Designing a minibinder against a type I restriction enzyme R protein domain

The target is a bacterial protein containing a type I restriction enzyme R protein N-terminal domain. Its site combines a strand available for backbone pairing with a neighbouring helical surface. The binder is a 92-residue miniprotein. All structures here are computed, and every effect on binding is an estimate that no experiment has tested.

Target sequence: MAINTEKARSEMIITPILQEVRRKANYQISLFYGMDFNVDAERGLNGYCDFVISRSKEQLTINAPVMIIVEAKNENIKGGLGQYMAAMLAAQIFHEQEENEIKTIYGAVTTGDIWKFLKLEGTYLFIDLNNYYIKELNKIIGILYQGIQG

Starting binder: MRKIVKFLSKKGLRIEILEDPDDESNFLISFKDRSLIRLLIKDRDRFAEMMDRIVDIVDDHIEKGEDLEEVVDEVIEYIEEVLEEFEEEEKQ

At the start, the binder's third strand pairs with target residues T123, L125 and I127. Its first two helices cover target L45, M85, A86 and L89, with polar contacts to target K78 and Q83. Each trial alters the working design, meaning the best binder so far.

The first trial combines S30I, R34M and D59T, and the modelled interaction gets much stronger. In the strand, binder S30 hydrogen bonds to target T123, whereas I30 pairs its backbone with target L125. The pairing slips by a residue, with binder N26 now opposite target L129. Binder position 34, in the first helix, has no stable contact either way, and T59, in the second, gives up a salt bridge to target K78. No single substitution can take the credit, and all three enter the working design.

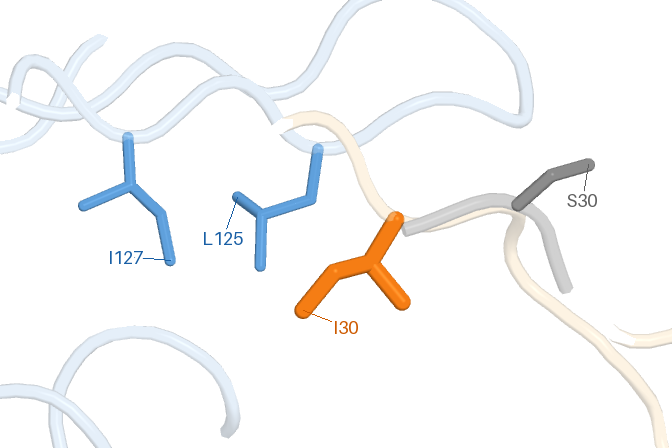
S30I beside target L125 and I127, with the old side chain gray, the new one orange and target residues blue. Dashes in these pictures mark polar contacts in a single prediction; the text goes by what most predictions agree on, which may be fewer bonds.

Next come I30K and F47M, and the design ranks far lower. Binder K30 lies against target Y124 and F126 but loses the backbone bond to L125. In the second helix, M47 loses the phenylalanine's light contact with the target's helical surface. Disturbed strand pairing may contribute, though the two effects cannot be separated.

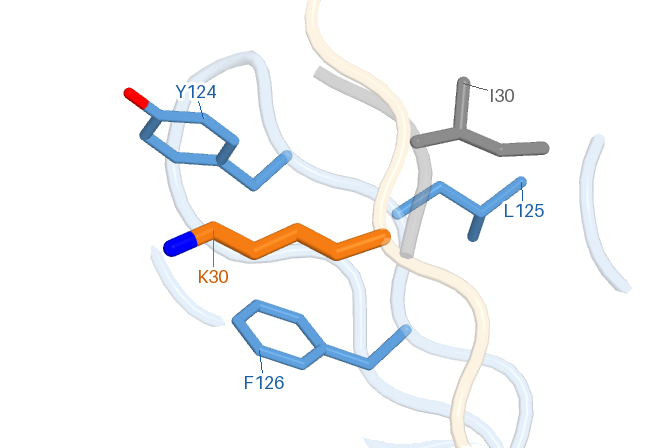
I30K with target Y124, L125 and F126.

With F27I alone, the modelled interaction gets weaker. The phenylalanine rests against target D128, while isoleucine only grazes I127, D128 and L129, and binder V55 loses target I127. In this strand alignment, the smaller side chain seems to fill the space less well.

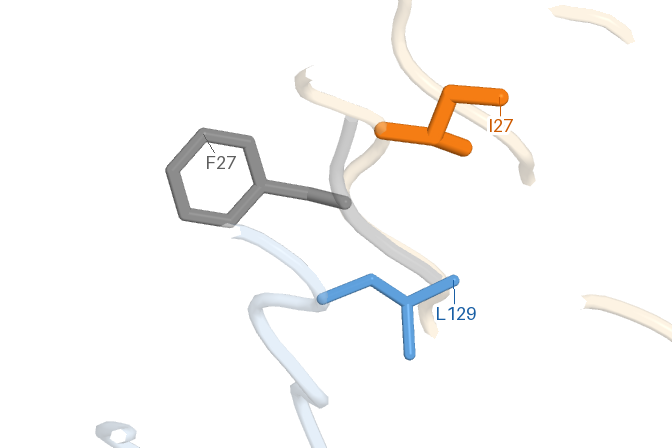
F27I near target L129.

The pair I29A and V58F is predicted to be damaging. Binder position 29 still meets target Y124 and F126, and position 58, in the second helix, still only brushes target L129. Other contacts appear, while binder I37 leaves target L89. These changes offer no clear explanation.

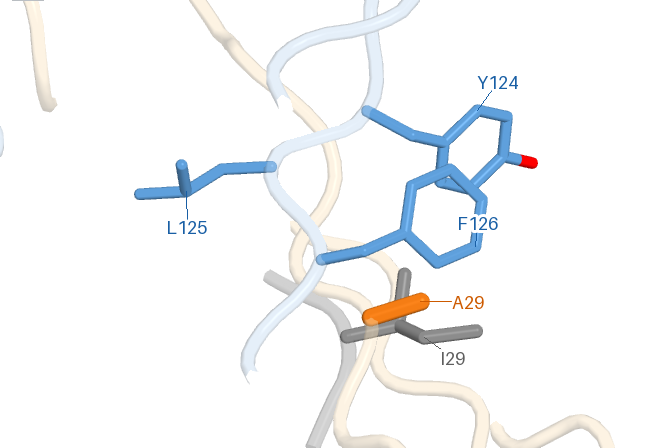
I29A with target Y124, L125 and F126.

Combining I37A, D45N and F47M gives a design that ranks lower. Alanine in the first helix no longer reaches target L89. Binder N45 keeps the hydrogen bond to target Q83, and M47 settles against target M85 and A86. The lost hydrophobic contact is one possible cause, but target L129 also switches its backbone partner from binder N26 to F27.

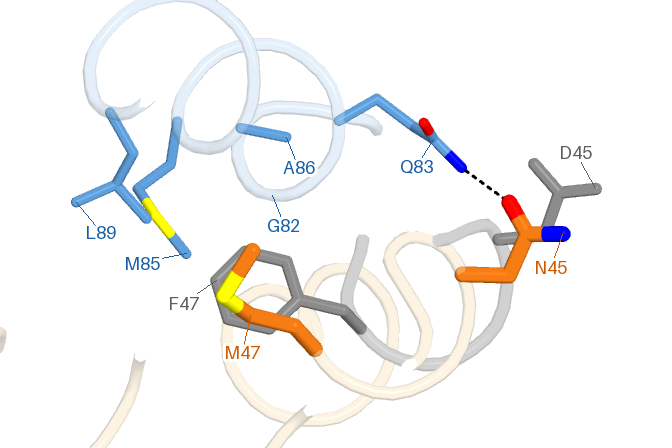
F47M and D45N with target G82, Q83, M85, A86 and L89.

With L40A and D52E, the modelled interaction becomes much weaker. Binder L40 covers target L45, A86 and L89, and alanine holds none of them. Binder D52 hydrogen bonds to the backbone of target L81 and G82, whereas the longer glutamate lies against K78 and G79 instead. Aspartate is well suited to the exposed amides at the start of a helix, so either loss could matter.

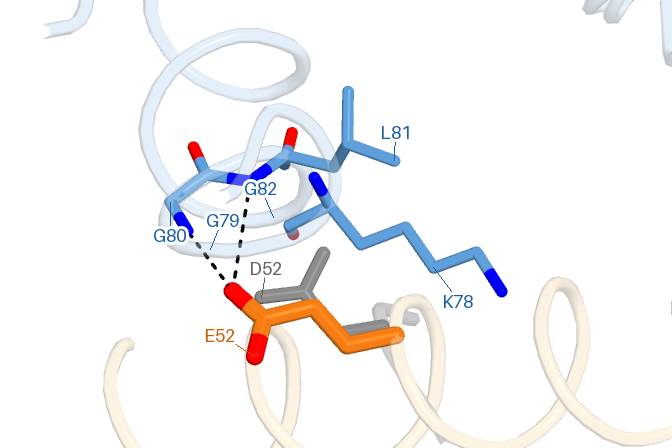
D52E beside target residues K78 through G82.

F27W is predicted to be tolerated, with no clear change in rank. The larger ring extends its contact from target D128 to F126 and I127, but binder V55 loses its packing and binder S25 its hydrogen bond to target N130. Gains and losses may cancel, and the working design keeps phenylalanine.

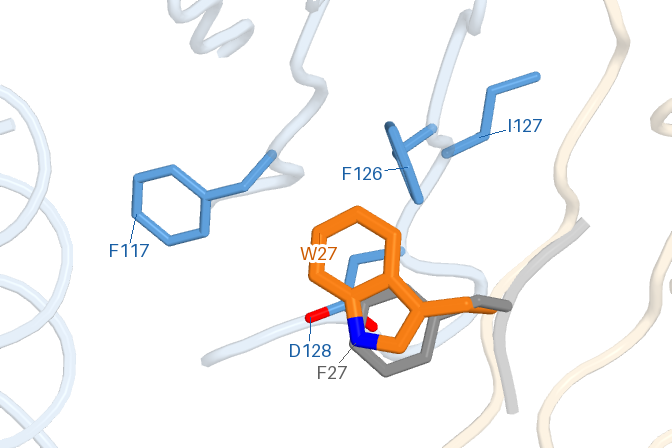
F27W with target F117, F126, I127 and D128.

V55L, in the second helix, ranks lower. Valine touches both target L81 and I127, while leucine retains only L81, and the bond from binder S25 to target N130 disappears. Shape may count for more than added hydrophobic bulk here.

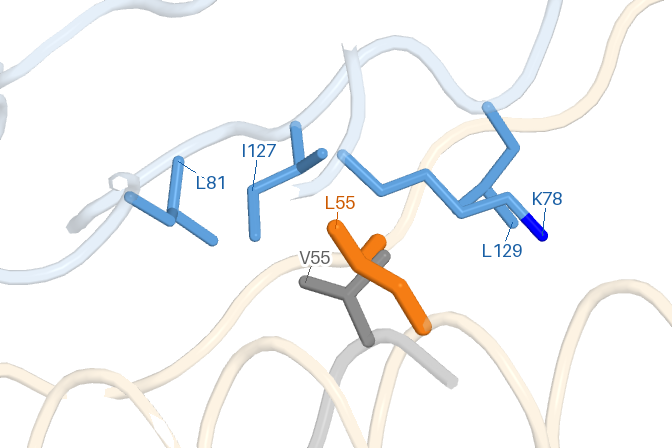
V55L among target K78, L81, I127 and L129.

The strand substitutions F27Y, L28W and F31Y are together predicted to be severely damaging. Beforehand, these positions contact target D128, I127 with L129, and Y124, respectively. Afterwards, the binder cannot be placed reliably. Three enlarged side chains might crowd the strand, but there are no trustworthy new contacts to confirm it.

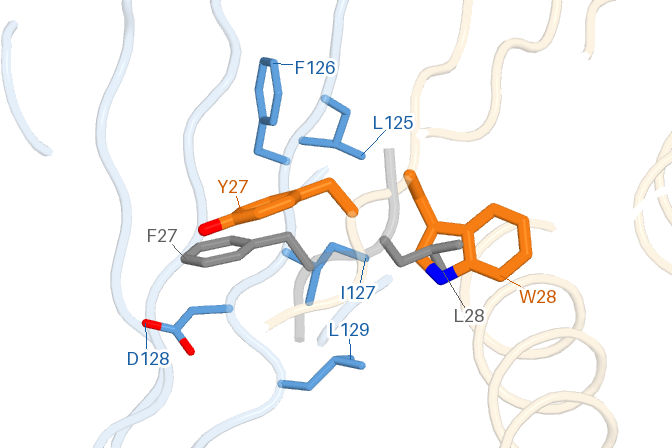
L28W and F27Y with target residues L125 through L129.

N26Y is predicted to be advantageous and joins the working design. Tyrosine keeps the asparagine's backbone bond and packing with target L129, so the local contacts do not explain the gain. It may arise elsewhere: binder K32 forms a salt bridge with target E96, and binder F47 sits more closely on target A86 and L89, although binder I37 and V55 lose some packing.

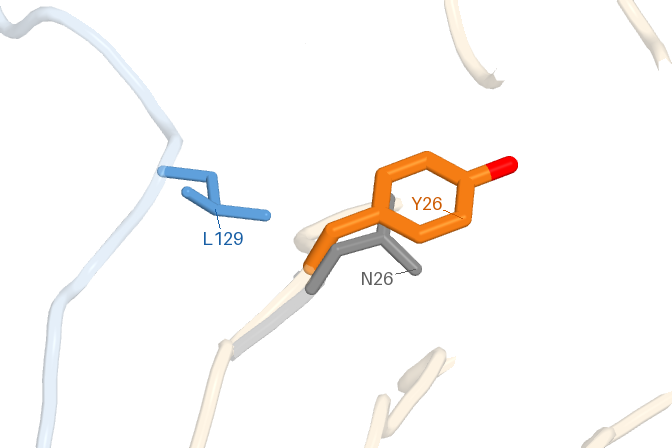
N26Y beside target L129.

Now F27I is combined with R44V, and the modelled interaction gets stronger, so both are carried forward. In the second helix, valine gives up the arginine's hydrogen bonds to target G44, N46 and Q83, and only skims Q83 and A86. The binder shifts, with its I27 pairing with target I127 and packing against target I127 and L129, while binder S25 takes over the backbone bond to L129. Since F27I alone ranks lower in the earlier design, its effect probably depends on context, perhaps Y26 or the removal of the arginine.

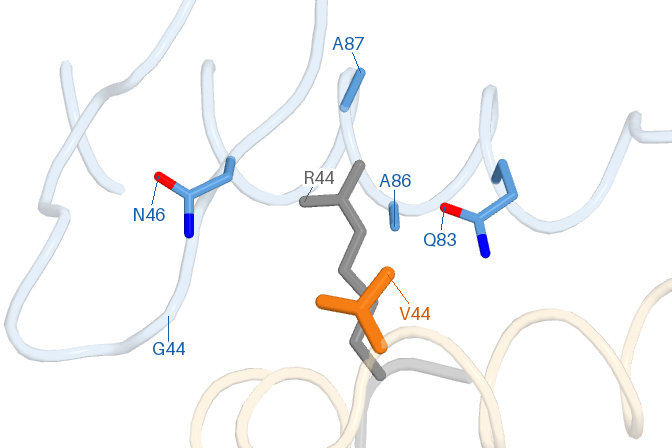
R44V with target G44, N46, Q83, A86 and A87.

S25V, V72G and K91R leave the rank about the same and are not kept. In the loop before the strand, valine preserves the serine's packing and backbone bond with target L129, a bond that needs no particular side chain. The other two positions, in the binder's third helix, have no lasting target contact before or after.

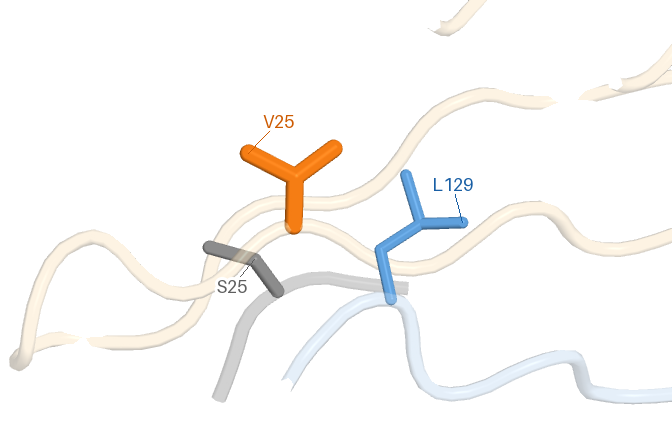
S25V beside target L129.

The combination G12P, I29V and I41L is predicted to be tolerated, leaving the working design unchanged. Binder loop position 12 stays out of the interface. V29 keeps its backbone bond to target L125 but loses packing on L125 and I127. In the first helix, L41 exchanges target I93 for A86 and A90.

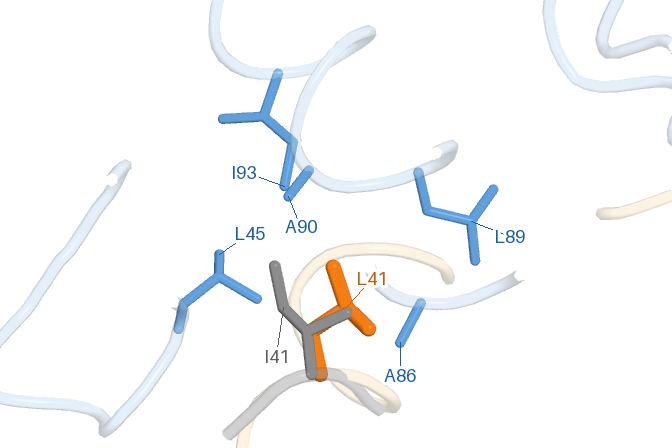
I41L with target L45, A86, L89, A90 and I93.

With I27L, F31M and D60E, the design ranks lower. Binder L27 loses the backbone bond to target I127. M31 touches target Y124, replacing the phenylalanine's packing on L89, T123 and L125 and its backbone bonds to T123. Binder position 60 stays outside the interface. The strand slips back to its previous alignment, which plausibly explains the decline without identifying the substitution responsible.

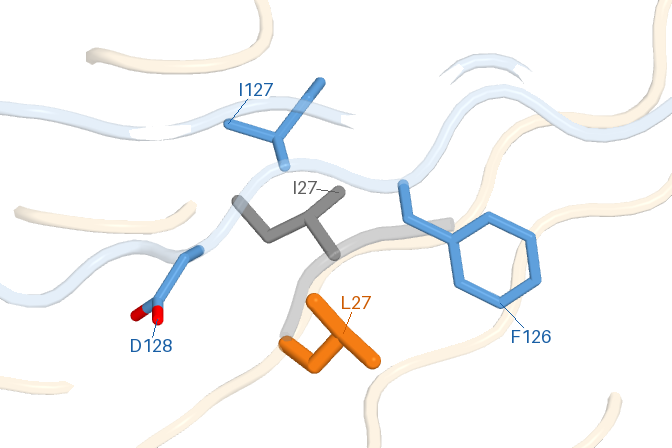
I27L with target F126, I127 and D128.

I41L on its own leaves the modelled interaction about as strong as before and is not adopted. Both side chains cover target L45 and L89, and leucine again trades I93 for A86 and A90. This hydrophobic patch appears to accept either shape.

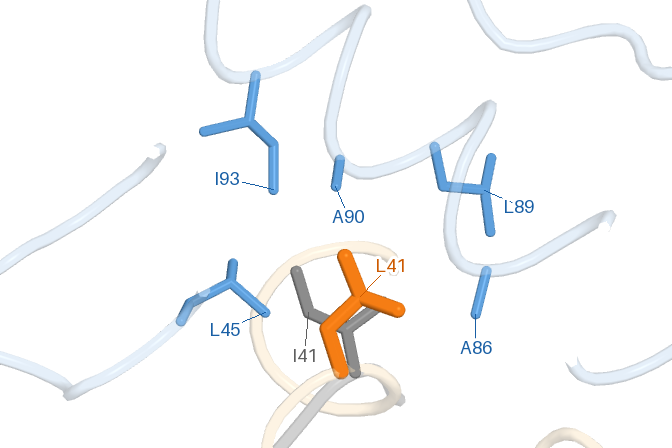
I41L among target L45, A86, L89, A90 and I93.

The best design overall carries N26Y, F27I, S30I, R34M, R44V and D59T. It ranks far higher than the start, and its interface is predicted with confidence.

Final binder: MRKIVKFLSKKGLRIEILEDPDDESYILIIFKDMSLIRLLIKDVDRFAEMMDRIVDIVTDHIEKGEDLEEVVDEVIEYIEEVLEEFEEEEKQ

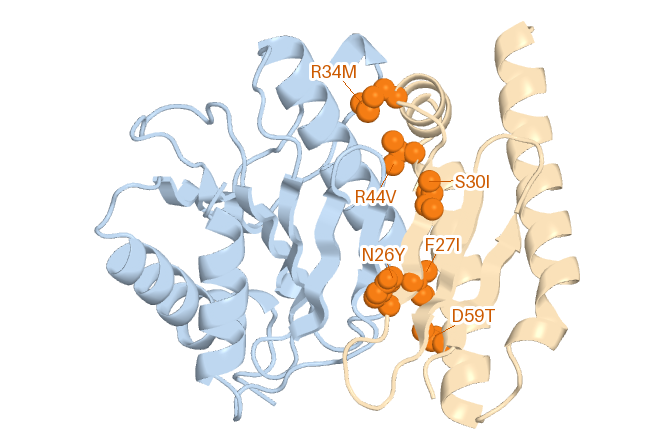
The whole final complex, with the target pale blue, the binder pale orange and side chains that differ from the start as orange spheres.

The predictions favor a binder that pairs along the target strand, with binder positions 25, 27, 29 and 31 bonding to the backbone of target L129, I127, L125 and T123. Isoleucines at 27 and 29 and phenylalanine at 31 add hydrophobic packing, while binder Y26, L28 and I30 cover the target's aromatic Y124 and F126.

On the helical surface, they favor nonpolar side chains at binder positions 34, 37, 41, 47 and 51, around target M85, L89 and I93, with isoleucine or leucine serving at 41. Polar contacts border this patch: binder D45 meets target Q83, binder D52 meets the backbone of target L81 and G82, and binder R38 and E63 form salt bridges with target E96 and K78.

The predictions argue against leucine at binder position 55. With less certainty, since these substitutions come in groups, they also disfavor lysine at 30, methionine at 31 or 47, glutamate at 52, alanine at 29, 37 or 40, and enlarging several strand residues at once. Because the modelled strand can slide, each side chain is best judged in the alignment it will occupy.